# Substitutions in a minibinder against human 2-5A-dependent ribonuclease

The target was the protein kinase domain of human 2-5A-dependent ribonuclease.

Target sequence: IDEKYKIADTSEGGIYLGFYEKQEVAVKTFCEGSPRAQREVSCLQSSRENSHLVTFYGSESHRGHLFVCVTLCEQTLEACLDVHRGEDVENEEDEFARNVLSSIFKAVQELHLSCGYTHQDLQPQNILIDSKKAAHLADFDKSIKWAGDPQEVKRDLEDLGRLVLYVVKKGSISFEDLKAQSNEEVVQLSPDEETKDLIHRLFHPGEHVRDCLSDLLGHPFF

Starting binder: LSLTEEDLEKIRRILRAVQFYKKKVKLDMRYEDGILYIYVFHSDEEAAEEVIELLASVVDRRWGDKVKGVRFFVYN

Folding the sequences together gives this model.
Amino acid sequence: IDEKYKIADTSEGGIYLGFYEKQEVAVKTFCEGSPRAQREVSCLQSSRENSHLVTFYGSESHRGHLFVCVTLCEQTLEACLDVHRGEDVENEEDEFARNVLSSIFKAVQELHLSCGYTHQDLQPQNILIDSKKAAHLADFDKSIKWAGDPQEVKRDLEDLGRLVLYVVKKGSISFEDLKAQSNEEVVQLSPDEETKDLIHRLFHPGEHVRDCLSDLLGHPFF
Amino acid sequence: LSLTEEDLEKIRRILRAVQFYKKKVKLDMRYEDGILYIYVFHSDEEAAEEVIELLASVVDRRWGDKVKGVRFFVYN
Repeated sequence: IDEKYKIADTSEGGIYLGFYEKQEVAVKTFCEGSPRAQREVSCLQSSRENSHLVTFYGSESHRGHLFVCVTLCEQTLEACLDVHRGEDVENEEDEFARNVLSSIFKAVQELHLSCGYTHQDLQPQNILIDSKKAAHLADFDKSIKWAGDPQEVKRDLEDLGRLVLYVVKKGSISFEDLKAQSNEEVVQLSPDEETKDLIHRLFHPGEHVRDCLSDLLGHPFF
Repeated sequence: LSLTEEDLEKIRRILRAVQFYKKKVKLDMRYEDGILYIYVFHSDEEAAEEVIELLASVVDRRWGDKVKGVRFFVYN
């Protein structure tokens, strides 16, 4: 690792620009044996050929550090919404929100059902948007392998409801402010009845909590 | 040898990632007559110097055989 290639600081080291073969990648560094590193790698390894999570290129231990190679981030959901507001020449507002949120819902569904994990830290900075406006989940250092506790799934769903409002409002309400508000307050901030109903259903997933997103991808909002 | 469109897209992706992470610079590029021109718009001189060092090293290491040179234009 050459320090001049460092592009970000983290609590356990940094993020570096690197290359895997000819592919530009982000190299995340951790202390070897870190619980955060173990969760990240375990979750990423479970994702096998998954288009909705960041691509895992590999990991390597060297001199007491673990290096995890993943997709190089060019844009987060937060940054994407700022750019979208500046490009309002065409009115793509409703179509953009529906497409991005559909992609996010599919990504979280894949994490829950195919990978068997919950994210536990869904926020705009952890959702990467590619050049085709598809969402990819990132930062699994707080993820939990699901063993049947419905509250773990419900926490992700509550974050998703806040993400729906965040995207629909084009980031005009910070995600931190939305996290500070109750579920009921978030529902009441909804701009229309379809959005309100979508968010309400995310907050009331029923008995089979992991089936919620499959059902809601057919919601009139989409 | 010269930079292909695929090479240019990879360099553009790197520029976008660097400006995303550094936050204090905006980056643009142009490729003409075998020379890669990189435009650096910054709010912090130290951040600009770090970015220039990084990008110069990356381009030389990965695409040095395909460019006649790399030129940086710096704006405050």

All structures and binding effects here were computed predictions, not measurements.

## Step 1: p.Arg16Met

Arg16, on the binder's first helix, formed a salt bridge with target Glu74. Following p.Arg16Met, the complex showed impaired predicted binding, so the starting design remained the current lead. The variant could not be placed reliably on the target, but losing the charge pair was a plausible cause.

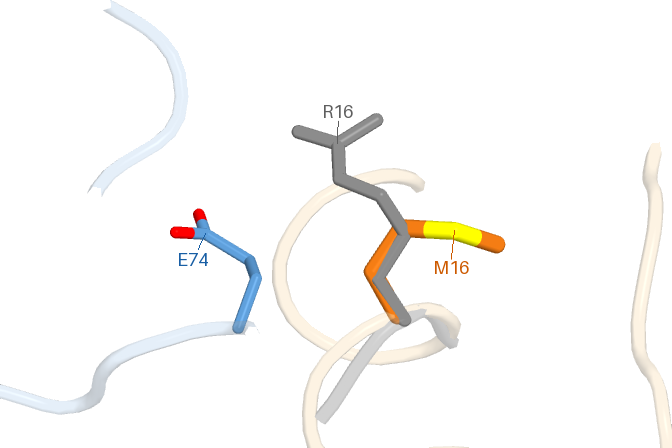
Binder p.Arg16Met near target Glu74, with the old side chain gray, the new one orange and the target blue. The close-ups each come from a single predicted structure, whose polar contacts are dashed; the discussion ignores those that don't recur across predictions.

## Step 2: p.Lys10Ser and p.Glu53Asp

Binder Lys10 (first helix) touched target Glu24 and hydrogen-bonded to the backbone of target Lys22, while binder Glu53 (second helix) rested against target Lys4. With both shortened, affinity was expected to increase slightly, and the pair was kept. The new residues only grazed target Glu24 and Lys4, while binder Arg62 picked up a bond to the target's Lys22 backbone. Neither substitution could be credited alone.

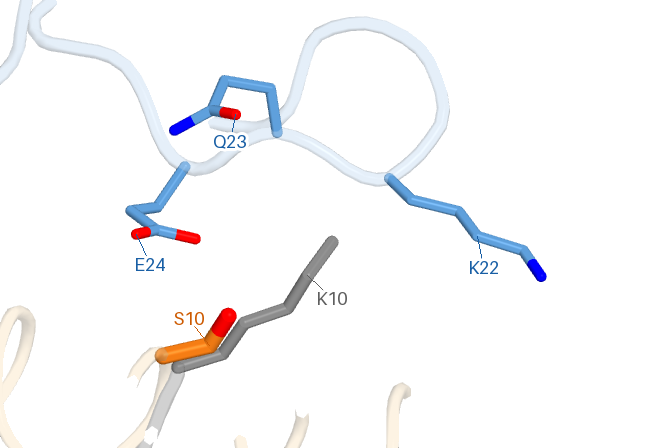
Binder p.Lys10Ser beside target Lys22, Gln23 and Glu24.

## Step 3: p.Arg61Val

In the current lead, second-helix Arg61 only brushed target Tyr5. According to the prediction, the valine variant bound about as well, and it was not adopted. Valine's contact was equally marginal, suggesting that this position contributed little.

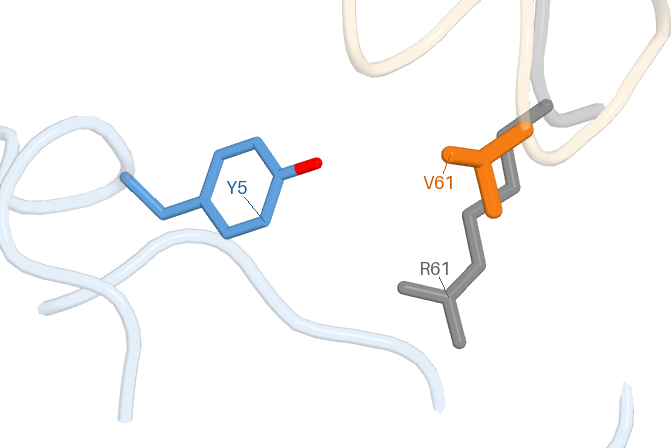
Binder p.Arg61Val near target Tyr5.

## Step 4: p.His42Thr

His42, on the binder's second strand, had no stable target contact. The threonine mutant had diminished predicted binding and was dropped. Threonine made no lasting contact either, although binder Ser57 stopped packing against target Tyr5. The local contacts did not explain the result.

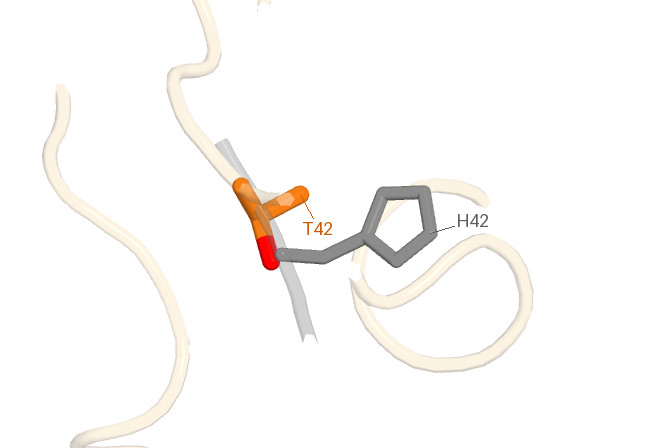
Binder p.His42Thr, with no target residue close enough to draw.

## Step 5: p.Lys22Ile and p.Arg62Leu

Binder Lys22 (first helix) hydrogen-bonded to the backbone of target Lys6. Binder Arg62 (second helix) lay against target Phe19 and Lys22, bonding to the latter's backbone. When both substitutions were applied, binding was predicted to weaken sharply, and they were discarded. No reliable pose emerged. Neither hydrophobic side chain could supply those hydrogen bonds, but their effects could not be separated.

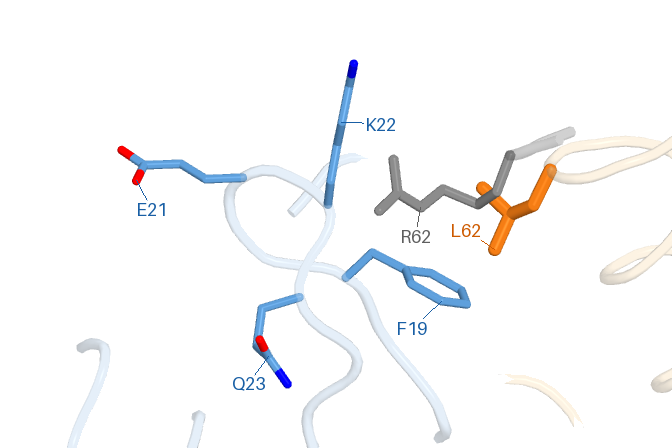
Binder p.Arg62Leu with target Phe19, Glu21, Lys22 and Gln23.

## Step 6: p.Tyr21Phe

Tyr21, on the binder's first helix, nestled among target Ile7, Ala8, Ile15 and Cys73. Per the model, binding moved downward once its hydroxyl was removed, so tyrosine stayed. Phenylalanine retained only Ile7 and Ala8, and binder Phe20 lost target Cys73. The hydroxyl's extra reach probably helped seat this part of the helix.

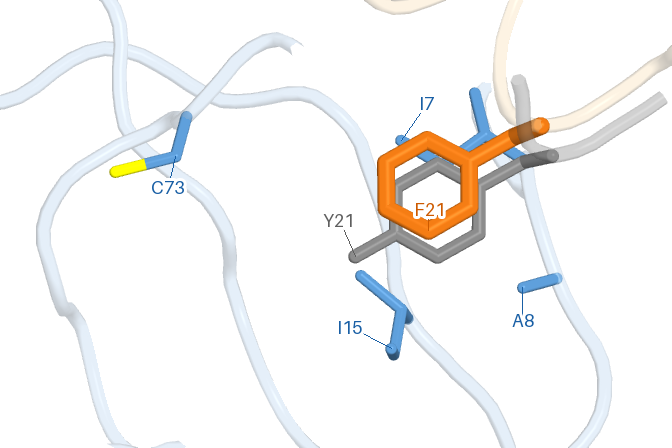
Binder p.Tyr21Phe among target Ile7, Ala8, Ile15 and Cys73.

## Step 7: p.Val58Trp

Val58, on the binder's second helix, sat against target Tyr5 and Phe19. Following p.Val58Trp, the modelled complex showed impaired binding, and valine was retained. Tryptophan additionally reached target Leu17, Gly18 and Glu24, but binder Arg13 lost its salt bridge to Glu24 and binder Ile14 lost Phe19. The bulky ring apparently gained its contacts by disturbing those of the first helix.

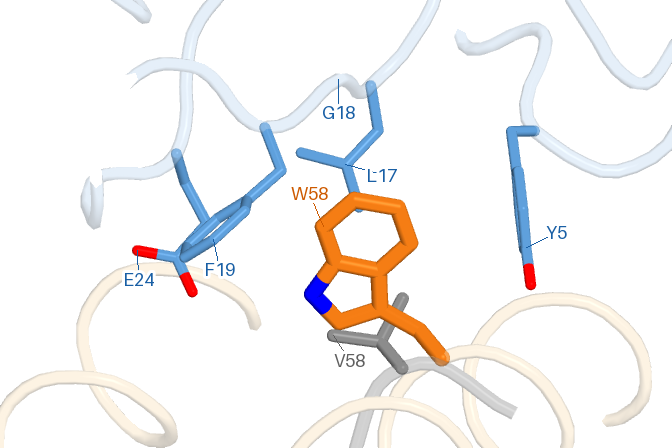
Binder p.Val58Trp with target Tyr5, Leu17, Gly18, Phe19 and Glu24.

## Step 8: p.Tyr21Leu and p.Arg62Glu

Binder Tyr21 occupied the patch around target Ile7, and binder Arg62 met target Phe19 and Lys22. With both replaced, affinity was expected to decrease, and the current lead stood. Leucine kept target Ile7 and Ile15 but lost Ala8 and Cys73, while glutamate kept only Phe19. Poorer filling of the tyrosine's site may have mattered, though the charge reversal could also have contributed.

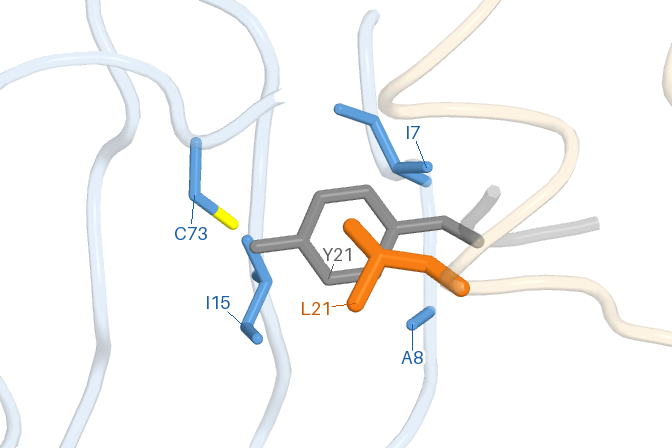
Binder p.Tyr21Leu among target Ile7, Ala8, Ile15 and Cys73.

## Step 9: p.Leu54Tyr and p.Arg61Tyr

On the binder's second helix, Leu54 packed against target Tyr5, which Arg61 merely skimmed. According to the prediction, the double-tyrosine variant bound far worse than the current lead, and it was rejected. Its placement was too uncertain to read contacts from. Two added rings may have crowded Tyr5, but neither was tested alone.

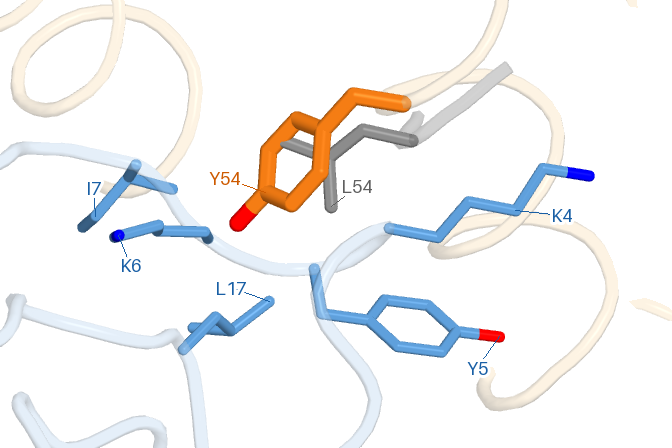
Binder p.Leu54Tyr near target Lys4, Tyr5, Lys6, Ile7 and Leu17.

## Step 10: p.Arg62Gln

Binder Arg62 still touched target Phe19 and bonded to the backbone of target Lys22. The glutamine mutant had enhanced predicted binding and became the current lead. It kept only the Phe19 contact, so the backbone bond appeared dispensable. A shorter, neutral, polar side chain may have suited a spot near a target lysine, although no new contact explained the gain.

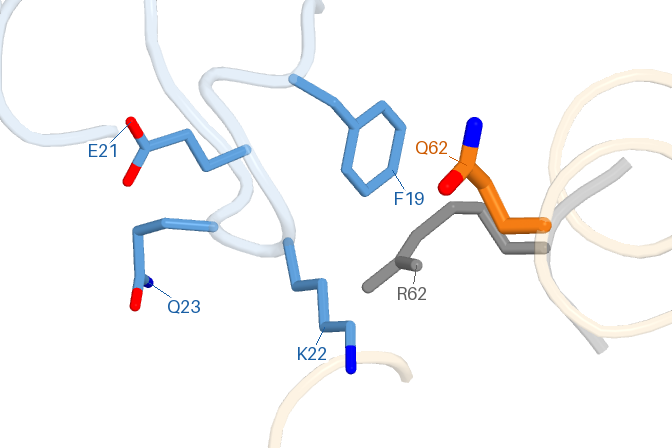
Binder p.Arg62Gln with target Phe19, Glu21, Lys22 and Gln23.

## Step 11: p.Arg13Leu

Arg13, on the binder's first helix, formed salt bridges with target Glu24 and Glu74. When p.Arg13Leu was applied, binding was predicted to weaken greatly, so arginine stayed. Leucine touched both glutamates but could not pair with their charges, the likely source of the penalty. Binder Ile14, Phe20 and Tyr21 also lost some packing.

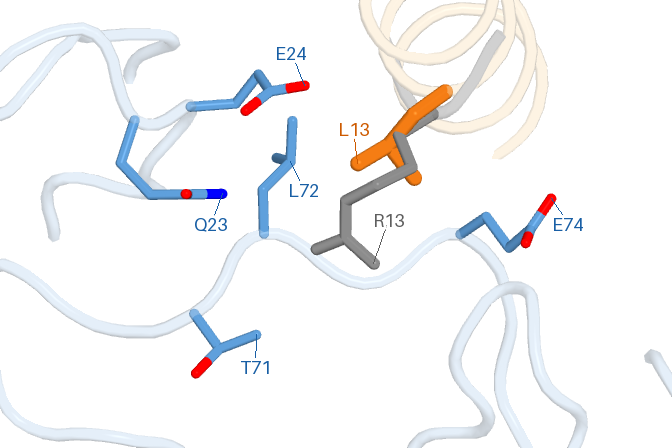
Binder p.Arg13Leu with target Gln23, Glu24, Thr71, Leu72 and Glu74.

## Step 12: p.Tyr21Asp

Binder Tyr21 covered target Ile7, Ala8, Ile15 and Cys73. Per the model, binding after p.Tyr21Asp moved steeply downward, and the substitution was dropped. Aspartate held no stable contact, binder Phe20 shifted onto target Ile7, and binder Arg16 lost its salt bridge. A small, charged group was presumably a poor match for this largely hydrophobic patch.

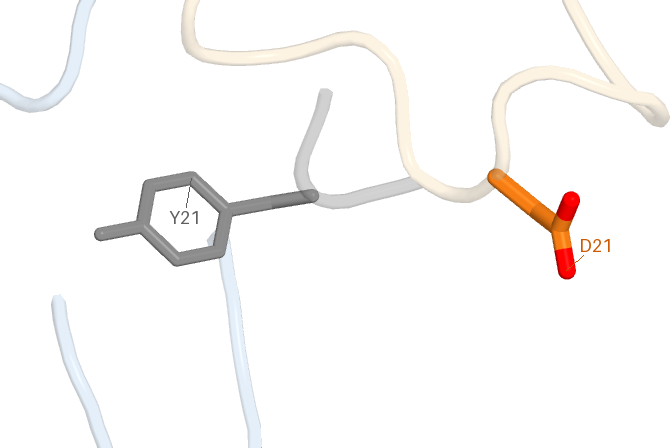
Binder p.Tyr21Asp, with the old binder laid onto the new pose and no target residue close enough to draw.

## Step 13: p.Gln62Trp

Binder Gln62 leaned on target Phe19. Following p.Gln62Trp, the complex showed impaired computed binding, and glutamine remained. Tryptophan still met Phe19, but binder Arg13 lost its salt bridge to target Glu74, and binder Ser57 switched its hydrogen bond from target Tyr5 to Lys4. The added bulk may have nudged the binder out of position.

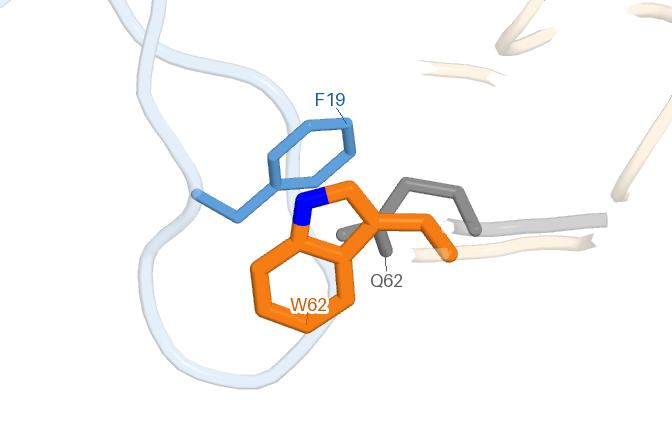
Binder p.Gln62Trp beside target Phe19.

## Step 14: p.Ser57Asp

Ser57, on the binder's second helix, touched and hydrogen-bonded to target Tyr5. With aspartate there, affinity was expected to increase, and the substitution was carried forward. Both Tyr5 interactions survived, and binder Asp53 and Leu54 now packed against target Lys4. Attraction to that lysine may have outweighed repulsion from nearby target Asp2, though no salt bridge appeared.

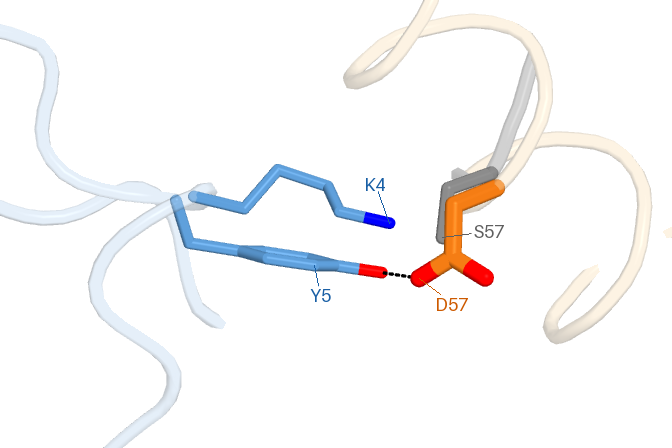
Binder p.Ser57Asp beside target Lys4 and Tyr5.

## Step 15: p.Phe41Tyr

Phe41, on the binder's second strand, made no persistent target contact. According to the prediction, the tyrosine variant bound much like the current lead, which was retained. Tyrosine also stayed off the interface, probably explaining the neutral result. Binder Lys22 lost its bond to the target's Lys6 backbone at no evident cost.

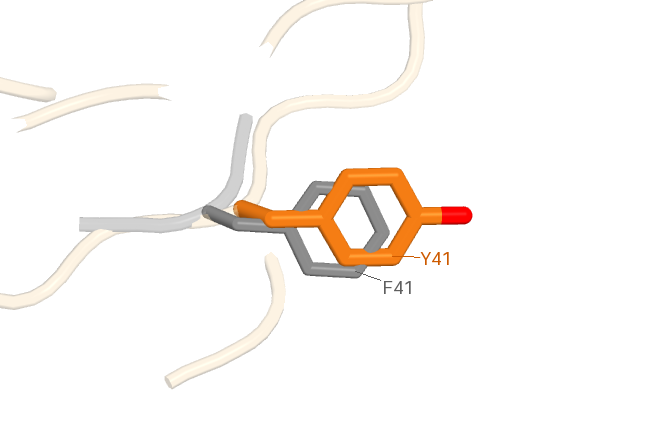
Binder p.Phe41Tyr, with no target residue near enough to show.

## Step 16: p.Ala17Ser

Ala17, on the binder's first helix, rested on target Leu72. The serine mutant had slightly enhanced predicted binding and became the current lead. Serine preserved that packing and added a hydrogen bond to the backbone of target Cys73. Its hydroxyl likely satisfied a polar group while adding little bulk.

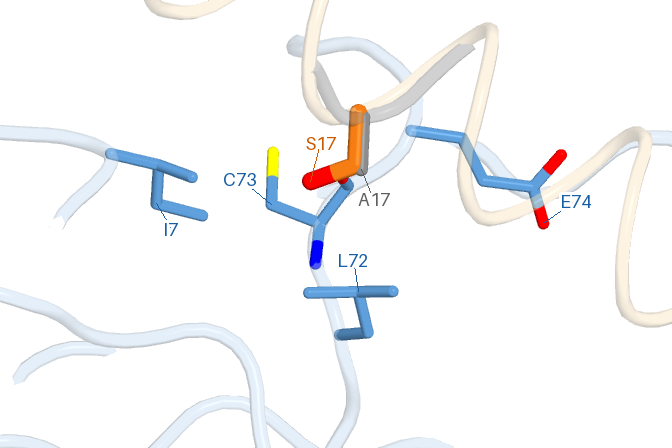
Binder p.Ala17Ser with target Ile7, Leu72, Cys73 and Glu74.

## Step 17: p.Leu54Glu

Binder Leu54 now lay against target Lys4 and Tyr5. When p.Leu54Glu was applied, binding was predicted to weaken severely, so leucine stayed. Glutamate touched and hydrogen-bonded to Tyr5, but the Lys4 contact disappeared and binder Asp57 lost its own Tyr5 bond. The likely cost was placing a charge in a packing position, close to the binder's acidic Asp53 and Asp57.

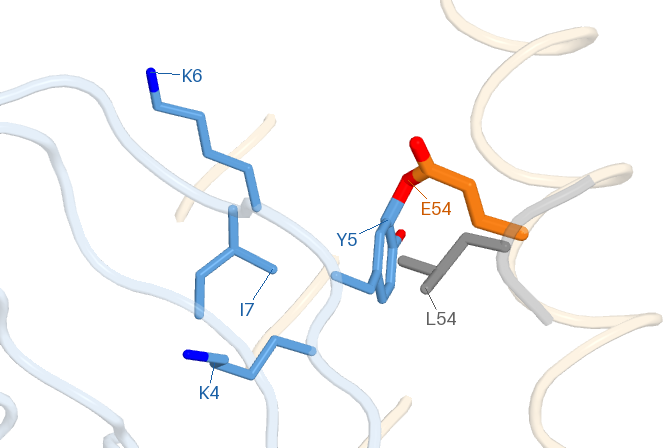
Binder p.Leu54Glu with target Lys4, Tyr5, Lys6 and Ile7.

## The final design and what the target wants

The best design came from step 16 and carried p.Lys10Ser, p.Ala17Ser, p.Glu53Asp, p.Ser57Asp and p.Arg62Gln. Its predicted binding was far better than the starting design's, with moderate confidence in the modelled interface.

Final binder: LSLTEEDLESIRRILRSVQFYKKKVKLDMRYEDGILYIYVFHSDEEAAEEVIDLLADVVDRQWGDKVKGVRFFVYN

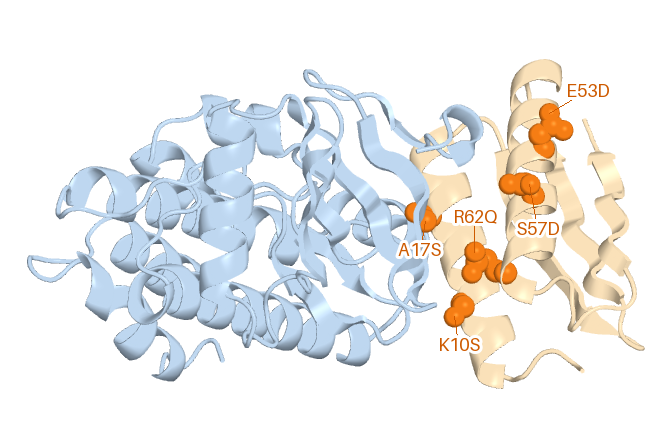
The final complex, with the target pale blue, the binder pale orange and side chains that differ from the start as orange spheres.

On the binder's first helix, the predictions favored arginines at 13 and 16, facing the acidic patch of target Glu24 and Glu74, and tyrosine at 21 against target Ile7, Ala8, Ile15 and Cys73. Serine at 17, within reach of the Cys73 backbone, helped slightly. Binder Ile14 and Phe20 supplied further packing but were never varied.

On the second helix, they favored medium-sized hydrophobic residues, with Leu54 against target Tyr5 and Val58 against target Tyr5 and Phe19. These were flanked by aspartate at 57, hydrogen-bonded to Tyr5, and neutral glutamine at 62 beside Phe19.

The predictions argued against removing the charge at binder position 13 or 16, putting an acid at 21 or 54, or introducing tryptophan at 58 or 62. Extra contacts from a larger side chain were no guarantee of better predicted binding when existing ones were lost elsewhere.